# Nanobody mutations at a helix-and-strand surface of a Paenibacillus transposase family protein

The surface covered by the binder, on a transposase family protein from Paenibacillus, comprised a short helix near the N terminus, neighbouring strands and loops rich in aromatic residues.

Target sequence: MFAVNFNEGQLEQLLHIPEPWYIDQVSFNLELNQLDVYVKFRKRALFTCSDCGATHQPVKDIVDRDRTWRHLNFFEYPCYIHAELPRTDCGSCNRMMRVNVPWALDKPKHY

Starting nanobody sequence: QVQLQESGGGLVQPGGSLRLSCAASGSISNILLVGWYRQAPGKQREQVATILFNFNENYADSVKGRFTISRDNAKNTVYLQMNSLKPEDTAVYYCNAKLITSSNALGESWGQGTQVTVSS

Co-folded model of the target and the binder:
């Protein structure tokens, strides 16, 4: 069957979108010839503090902006990942820090 | 390992309709999107319509409102319904599938094409 049984987990792996992030929506814009992937994180997600490296830090708030990353190619198409970024309130260093996103740290760019 | 077979092309008068079919066989479980392309003699191949695994549909401006892409998952077939056909729609129409292979690499398959001719 055409993509009916497609596991979004495979797309998440291909695009390097690991837990606690997940794909919420995918759309394709034929005029711009681009793929847009919208990701979210799970409720009660825990992150690593981007400053000091302390693990399992809870989300304090969500940075009120729509972030877009433009470095992933999907075949011949530019691929854009869209997300709202959380900040952690780190219990170790007492700083509020935006999290680092997995898909901007290291590729795969192979699709 | 995915084979695509187009059918439904032919000769039709301006204003007429045709329905193209793209039947898929082989290892089809990981097809991410299917697209219809066309190529007229002496021109570059162009995208006409796409359908994603989540049923998101997109169309070139030149065919919006006249062409409809759809799929029948039970038959492993994607369709292109072409209405209000014009002489400028004359081309060979190709089906293309983009997929993730069993080795987690990107794969692509093309059909052999079906001729559509719009002429009085």
């Amino acid at each position: 069957m055409f993509a009916v049984n497609f596991n979004e987990g495979q797309l998440e792996q291909l695009l390097h979108i690991p837990e606690p992030w997940y794909i919420d929506q995918v759309s394709f814009n034929l005029e711009l010839n681009q793929l847009d992937v919208y990701v979210k994180f799970r409720k009660r997600a825990l992150f690593t503090c981007s400053d000091c490296g302390a693990t399992h830090q809870p989300v304090k708030d969500i940075v009120d902006r729509d972030r877009t990353w433009r470095h992933l190619n999907f075949f011949e198409y530019p691929c854009y990942i869209h997300a709202e970024l959380p900040r952690t309130d780190c219990g170790s260093c007492n700083r509020m820090m935006r999290v680092n996103v997995p898909w901007a740290l290291d590729k795969p760019k192979h699709y | 390992q995915v084979q695509l077979q187009e059918s439904g092309g032919g000769l039709v008068q301006p204003g007429g309709s045709l329905r193209l079919s793209c039947a898929a066989s082989g290892s089809i479980s990981n097809i991410l999107l299917v697209g219809w392309y066309r190529q007229a003699p002496g021109k570059q191949r162009e995208q006409v319509a796409t359908i994603l695994f989540n049923f998101n549909e997109n169309y070139a401006d030149s065919v919006k409102g006249r062409f409809t892409i759809s799929r029948d998952n039970a038959k492993n077939t994607v369709y292109l319904q072409m209405n209000s056909l014009k002489p400028e729609d004359t081309a060979v129409y190709y089906c293309n599938a983009k997929l993730i292979t069993s080795s987690n690499a990107l794969g692509e398959s093309w059909g052999q094409g079906t001729q559509v001719t719009v002429s009085s």

All structures, and all gains, losses and ties in binding, were computed rather than measured. Each mutant was made from the best design so far, the incumbent, and compared with it. The first incumbent, the starting nanobody, could not be placed reliably on the target. Residues belong to the binder unless marked as the target's.

## N56->S

With N56->S in CDR2, the target was predicted to be held about as tightly as before. Neither design had a dependable pose from which to read contacts, and the mutation was not kept.

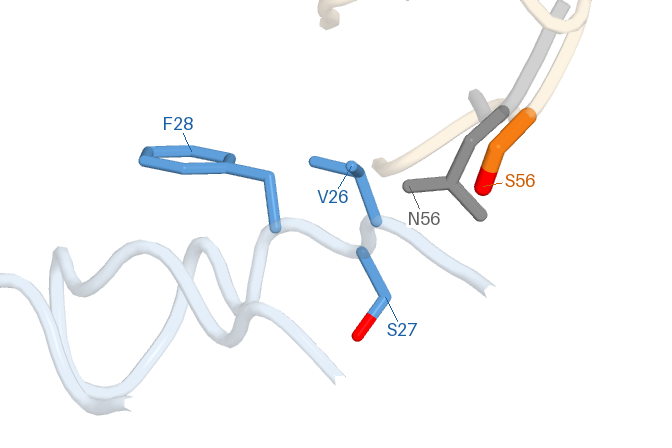
N56->S beside target V26, S27 and F28, with the old side chain gray, the new one orange and target residues blue. Dashes in these pictures mark polar contacts in a single prediction; the text follows the consensus of the predictions, so the two can differ.

## F53->Y/L106->M

Taken as a pair, F53->Y/L106->M appeared to favor modelled binding greatly, and the mutant became the incumbent. A defined pose emerged, with Y53 in CDR2 lying against target F6, E8 and V26 and hydrogen bonding to that glutamate. M106 in CDR3 met target F74 and F75. The new hydroxyl may have anchored the pose, although the two mutations were not separated.

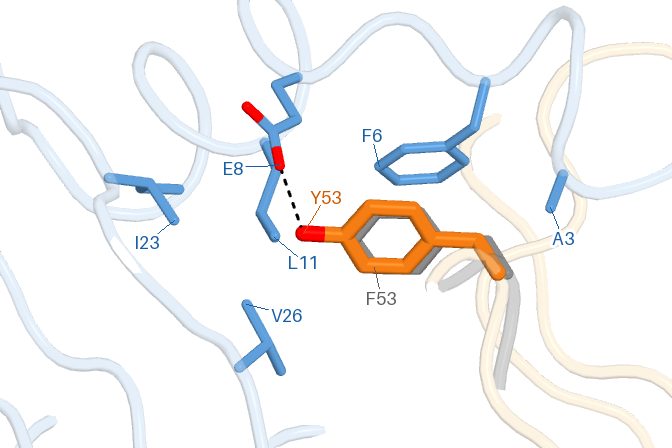
F53->Y among target F6, E8, L11 and V26.

## Y53->F/N56->K

Predicted binding by the Y53->F/N56->K mutant trailed far behind that of the incumbent. F53 kept the ring contacts but, lacking a hydroxyl, lost the hydrogen bond to target E8. K56 bonded to target S27, whereas N56 had bonded to the backbone of target F28. Either change could have been costly, as could the bonds lost from N30 and T101.

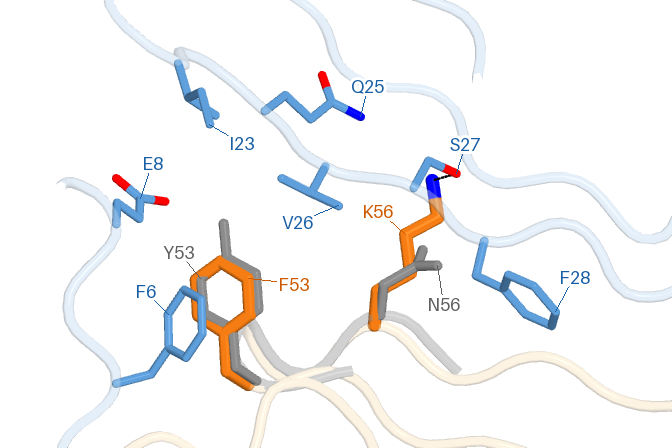
Y53->F/N56->K near target F6, E8, V26, S27 and F28.

## Y53->H/E108->M

Our model estimated that Y53->H/E108->M diminished binding. The smaller H53 ring retained target F6 but no longer reached target E8 or V26. M108 stayed against target F75 and removed a negative charge close to target E76. Any relief from that repulsion was probably outweighed by the losses at position 53.

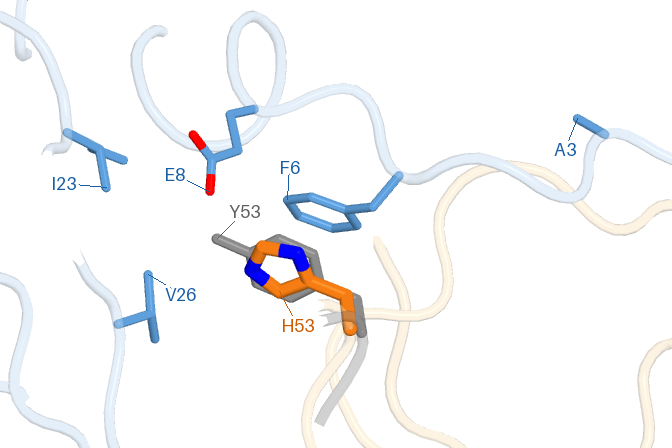
Y53->H near target F6, E8 and V26.

## L32->F

The binder with L32->F was expected to bind more avidly than the incumbent, and replaced it. In CDR1, leucine had touched target F6 and F74, and phenylalanine also reached target L11 and L35. The larger ring presumably filled the hydrophobic space between helix, strand and loops more completely.

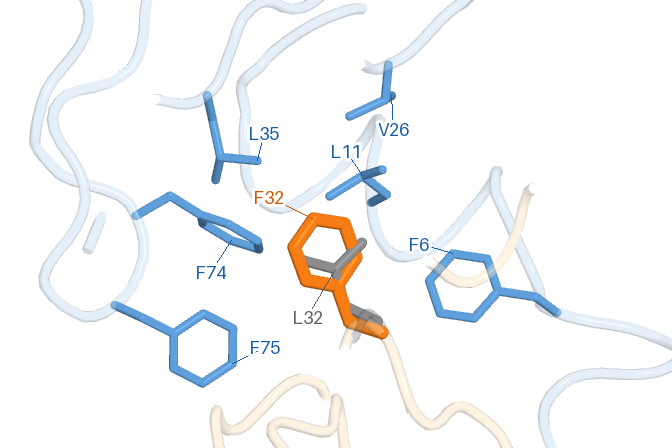
L32->F among target F6, L11, L35 and F74.

## F32->T/N104->D

Were F32->T/N104->D adopted, the target was predicted to be held far more weakly. Small, polar T32 retained only target F6, giving up target L11, L35 and F74. In CDR3, N104 had hydrogen bonded to target Q10 and Q13, but aspartate, which lacks the amide donor, made no lasting contact. Both losses plausibly contributed.

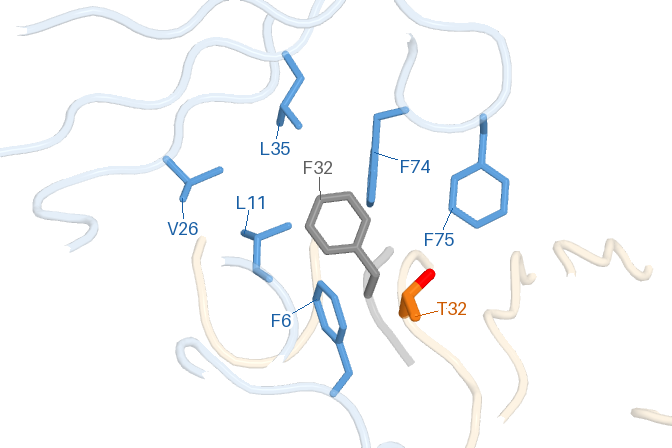
F32->T among target F6, L11, L35 and F74.

## F32->L/K98->Q

Together, F32->L/K98->Q appeared to disfavor computed binding strongly. L32 touched only target F6. In CDR3, neutral Q98 stayed against target Y77 but lost the lysine's salt bridge to target E76 and its contact with target F75. The mutant thus seemed to sacrifice both hydrophobic burial and charge pairing.

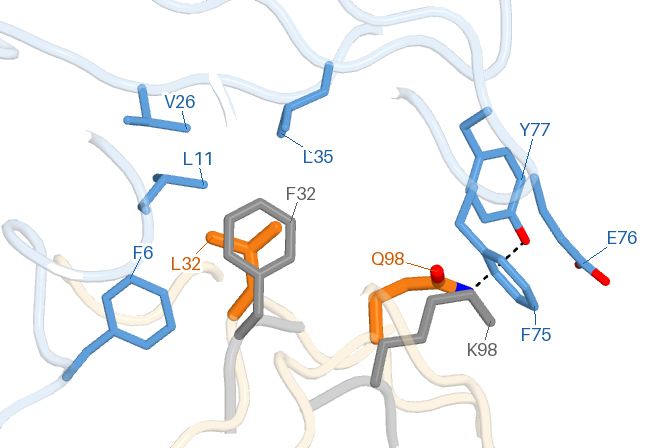
F32->L/K98->Q with target F6, L11, L35, F75, E76 and Y77.

## I28->F/N54->T

Modelled binding by the I28->F/N54->T mutant resembled that of the incumbent, which was retained. Either side chain at CDR1 position 28 rested on target M1. T54 in CDR2 lost the asparagine's hydrogen bond to the backbone of target V26, suggesting that this bond was dispensable or that its loss was offset.

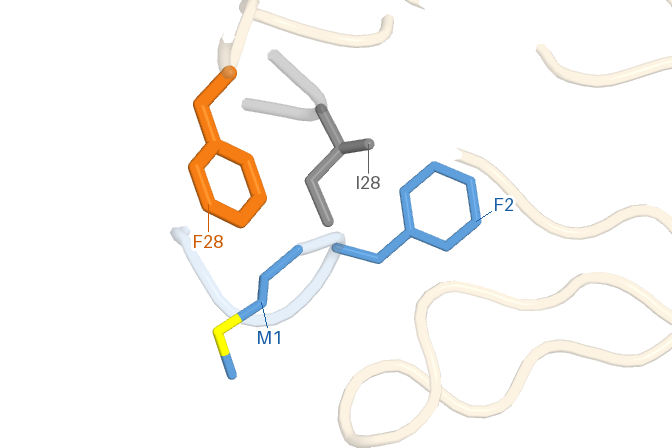
I28->F beside target M1 and F2.

## L33->I/M106->L

By our model's estimate, L33->I/M106->L boosted binding, and both mutations were carried forward. Position 33 in CDR1 still met target F28 and Y77, and position 106, restored to leucine, still met target F74 and F75. These unchanged partners did not explain the gain, although a new hydrogen bond from K98 to target Y77 may have helped.

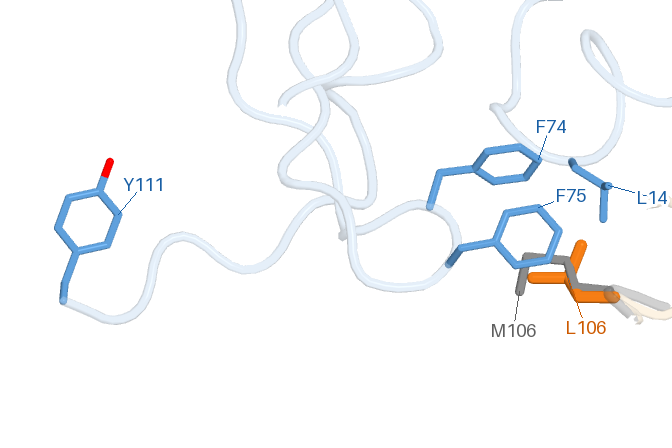
M106->L near target L14, F74, F75 and Y111.

## N54->L/Y59->A

The binder with N54->L/Y59->A was expected to bind far less avidly than the incumbent. L54 lay on target F6 instead of bonding to the backbone of target V26, while CDR2 position 59 only grazed target L30 before and after. The pose shifted, and F32 lost target L11 and L35. Since threonine had shed the same bond without evident cost, the rearrangement seemed the likelier cause.

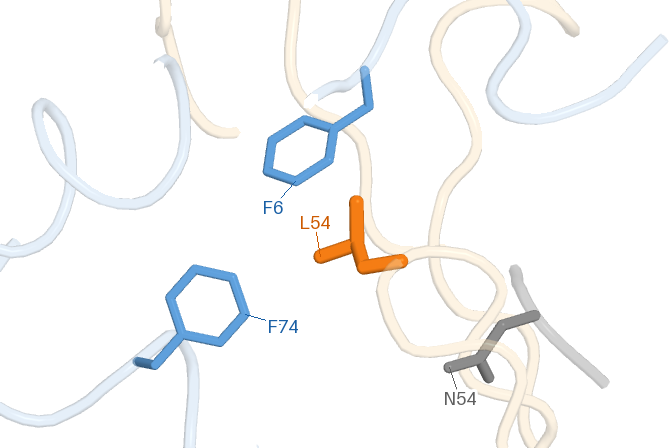
N54->L near target F6 and F74, with the old binder superimposed on the new pose.

## L52->N/K98->I

With L52->N/K98->I, the predicted hold on the target was far weaker, and no reliable pose remained. L52 in CDR2 had lain along target strand residues V26, S27 and F28, while K98 had engaged target F75, E76 and Y77. Polar asparagine probably suited the strand's nonpolar side chains poorly, and isoleucine could supply no salt bridge.

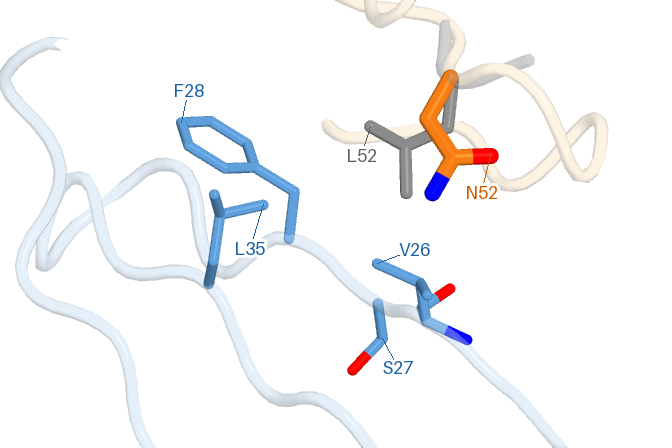
L52->N overlaid on the earlier pose, near target V26, S27, F28 and L35.

## Y59->N/S102->G

In combination, Y59->N/S102->G appeared to disfavor predicted binding heavily. N59 lost a marginal contact with target L30, and CDR3 position 102 merely brushed target Q10 in both designs. Those contacts explained little. N56 and N58, however, lost their bonds to the backbone of target F28, suggesting an indirect effect on the shape of CDR2.

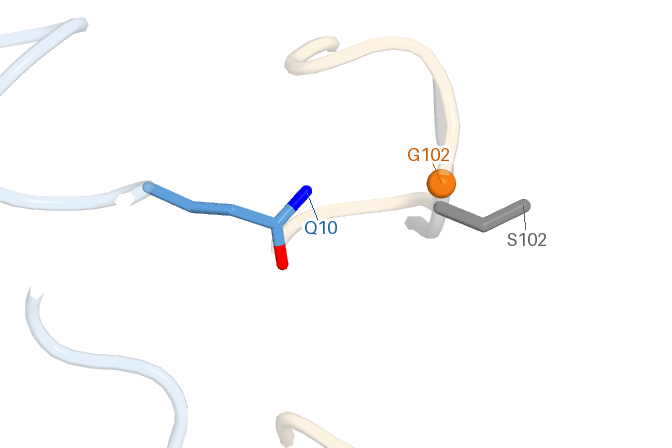
S102->G beside target Q10.

## I31->G

Computed binding by the I31->G mutant fell far short of the incumbent's, and its position on the target became uncertain. I31 had only skimmed target F6, so lost contact hardly accounted for this. Flexible glycine may have removed support for the CDR1 loop that presented F32.

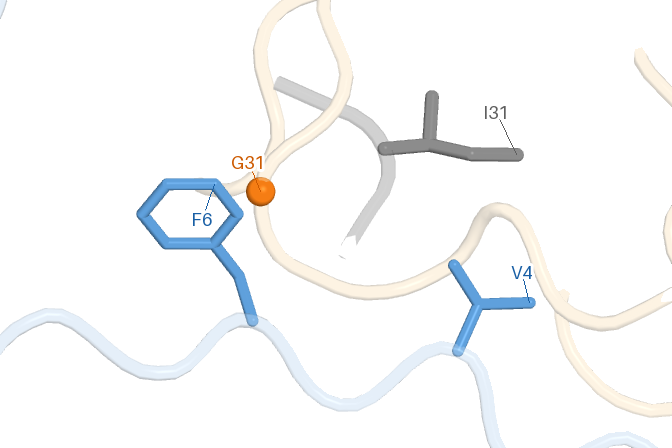
I31->G overlaid on the earlier pose, near target V4 and F6.

## Y53->W/L106->P

Our model estimated that Y53->W/L106->P sharply diminished binding. Tryptophan kept the tyrosine's neighbours and added target A3, but made no hydrogen bond to target E8. P106 kept target F75 and exchanged target F74 for target Y111. The missing bond, proline's constraint on the CDR3 backbone, or both may have been responsible.

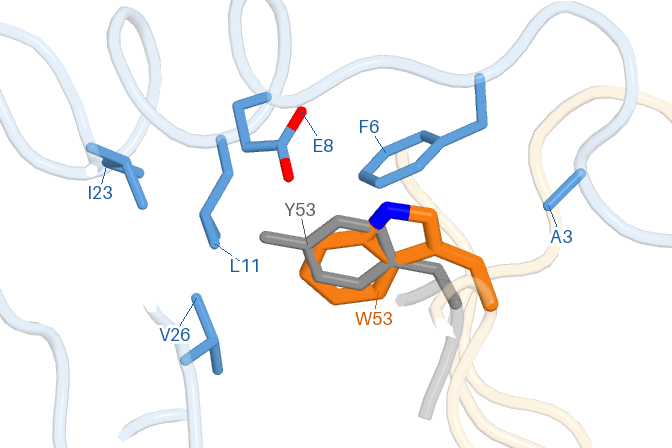
Y53->W among target A3, F6, E8, L11 and V26.

## F32->L/Y53->F

The binder with F32->L/Y53->F was expected to bind much less avidly than the incumbent. It could not be placed with confidence, like the starting nanobody whose residues it restored. F32 and Y53 had both pressed on target F6 and L11, and removing the ring of one and the hydroxyl of the other probably undid the interface's main anchors.

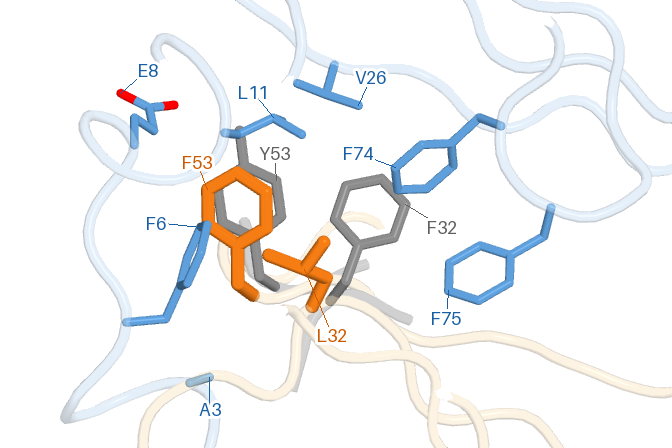
F32->L/Y53->F with target F6, E8, L11, V26, F74 and F75.

## F32->L/K98->V

Were F32->L/K98->V adopted, the modelled grip on the target would be far weaker. L32 kept target F6 and F74 but lost target L11, L35 and F75. V98 touched target F74 and Y77 without the lysine's salt bridge or hydrogen bond. Nonpolar contact at position 98 apparently could not make up for the combined losses.

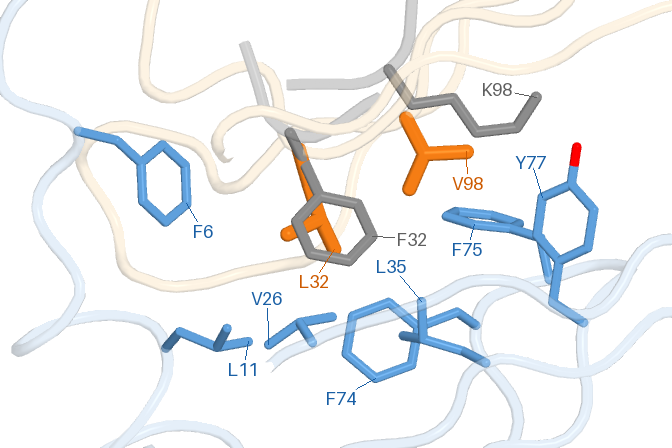
F32->L/K98->V with target F6, L11, L35, F74, F75 and Y77.

## N104->P/L106->E

Taken together, N104->P/L106->E appeared to disfavor computed binding greatly. P104 lost the hydrogen bonds to target Q10 and Q13 and only grazed target F75. E106 made no persistent contact where leucine had rested on target F74 and F75, consistent with a carboxylate being ill suited to that aromatic patch.

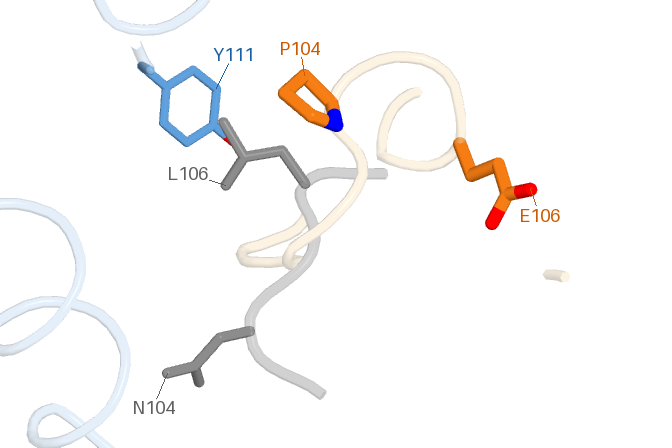
N104->P/L106->E near target Y111, with the old binder superimposed on the new pose.

## L32->F/L33->I/F53->Y and the preferences of the target

The best design overall carried L32->F/L33->I/F53->Y, with position 106 back at its original leucine. Its interface was confidently modelled, and its predicted binding far exceeded that of the starting nanobody.

Final sequence: QVQLQESGGGLVQPGGSLRLSCAASGSISNIFIVGWYRQAPGKQREQVATILYNFNENYADSVKGRFTISRDNAKNTVYLQMNSLKPEDTAVYYCNAKLITSSNALGESWGQGTQVTVSS

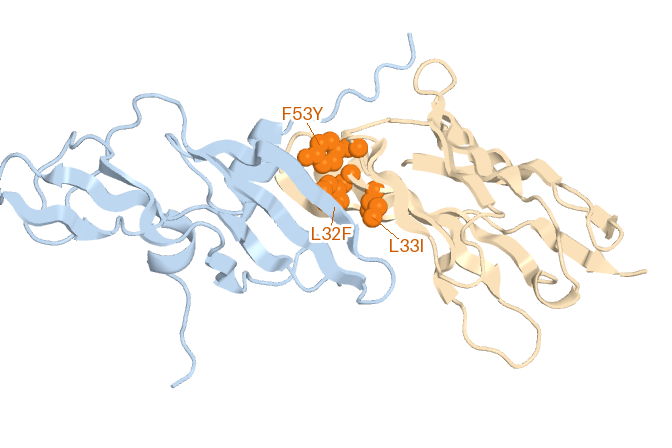
The final complex, with the target pale blue, the binder pale orange and the L32->F/L33->I/F53->Y side chains as orange spheres.

The predictions favored an aromatic core around target F6 and L11. Phenylalanine at position 32 gave the only gain traced to a single mutation. Tyrosine was favored at 53, probably because it alone among the rings tried hydrogen bonded to target E8. Aliphatic side chains surrounded this core, with I33 and L52 on target F28, I100 against the target helix, and L106 on target F74 and F75.

Among polar contacts, the favored design paired K98 with target E76 and Y77, N104 with target Q10 and Q13, and the CDR2 asparagines with the backbone of the target strand. The predictions disfavored smaller residues at 32 and glycine at 31. They also went against mutants that replaced Y53, removed the charge at 98 or the amide at 104, made 52 polar, or put proline or glutamate at 106, although this evidence came from paired mutations. Even pairs that altered the peripheral Y59 fared poorly, so the predictions favored preserving the residues that may shape the loops along with those that meet the target.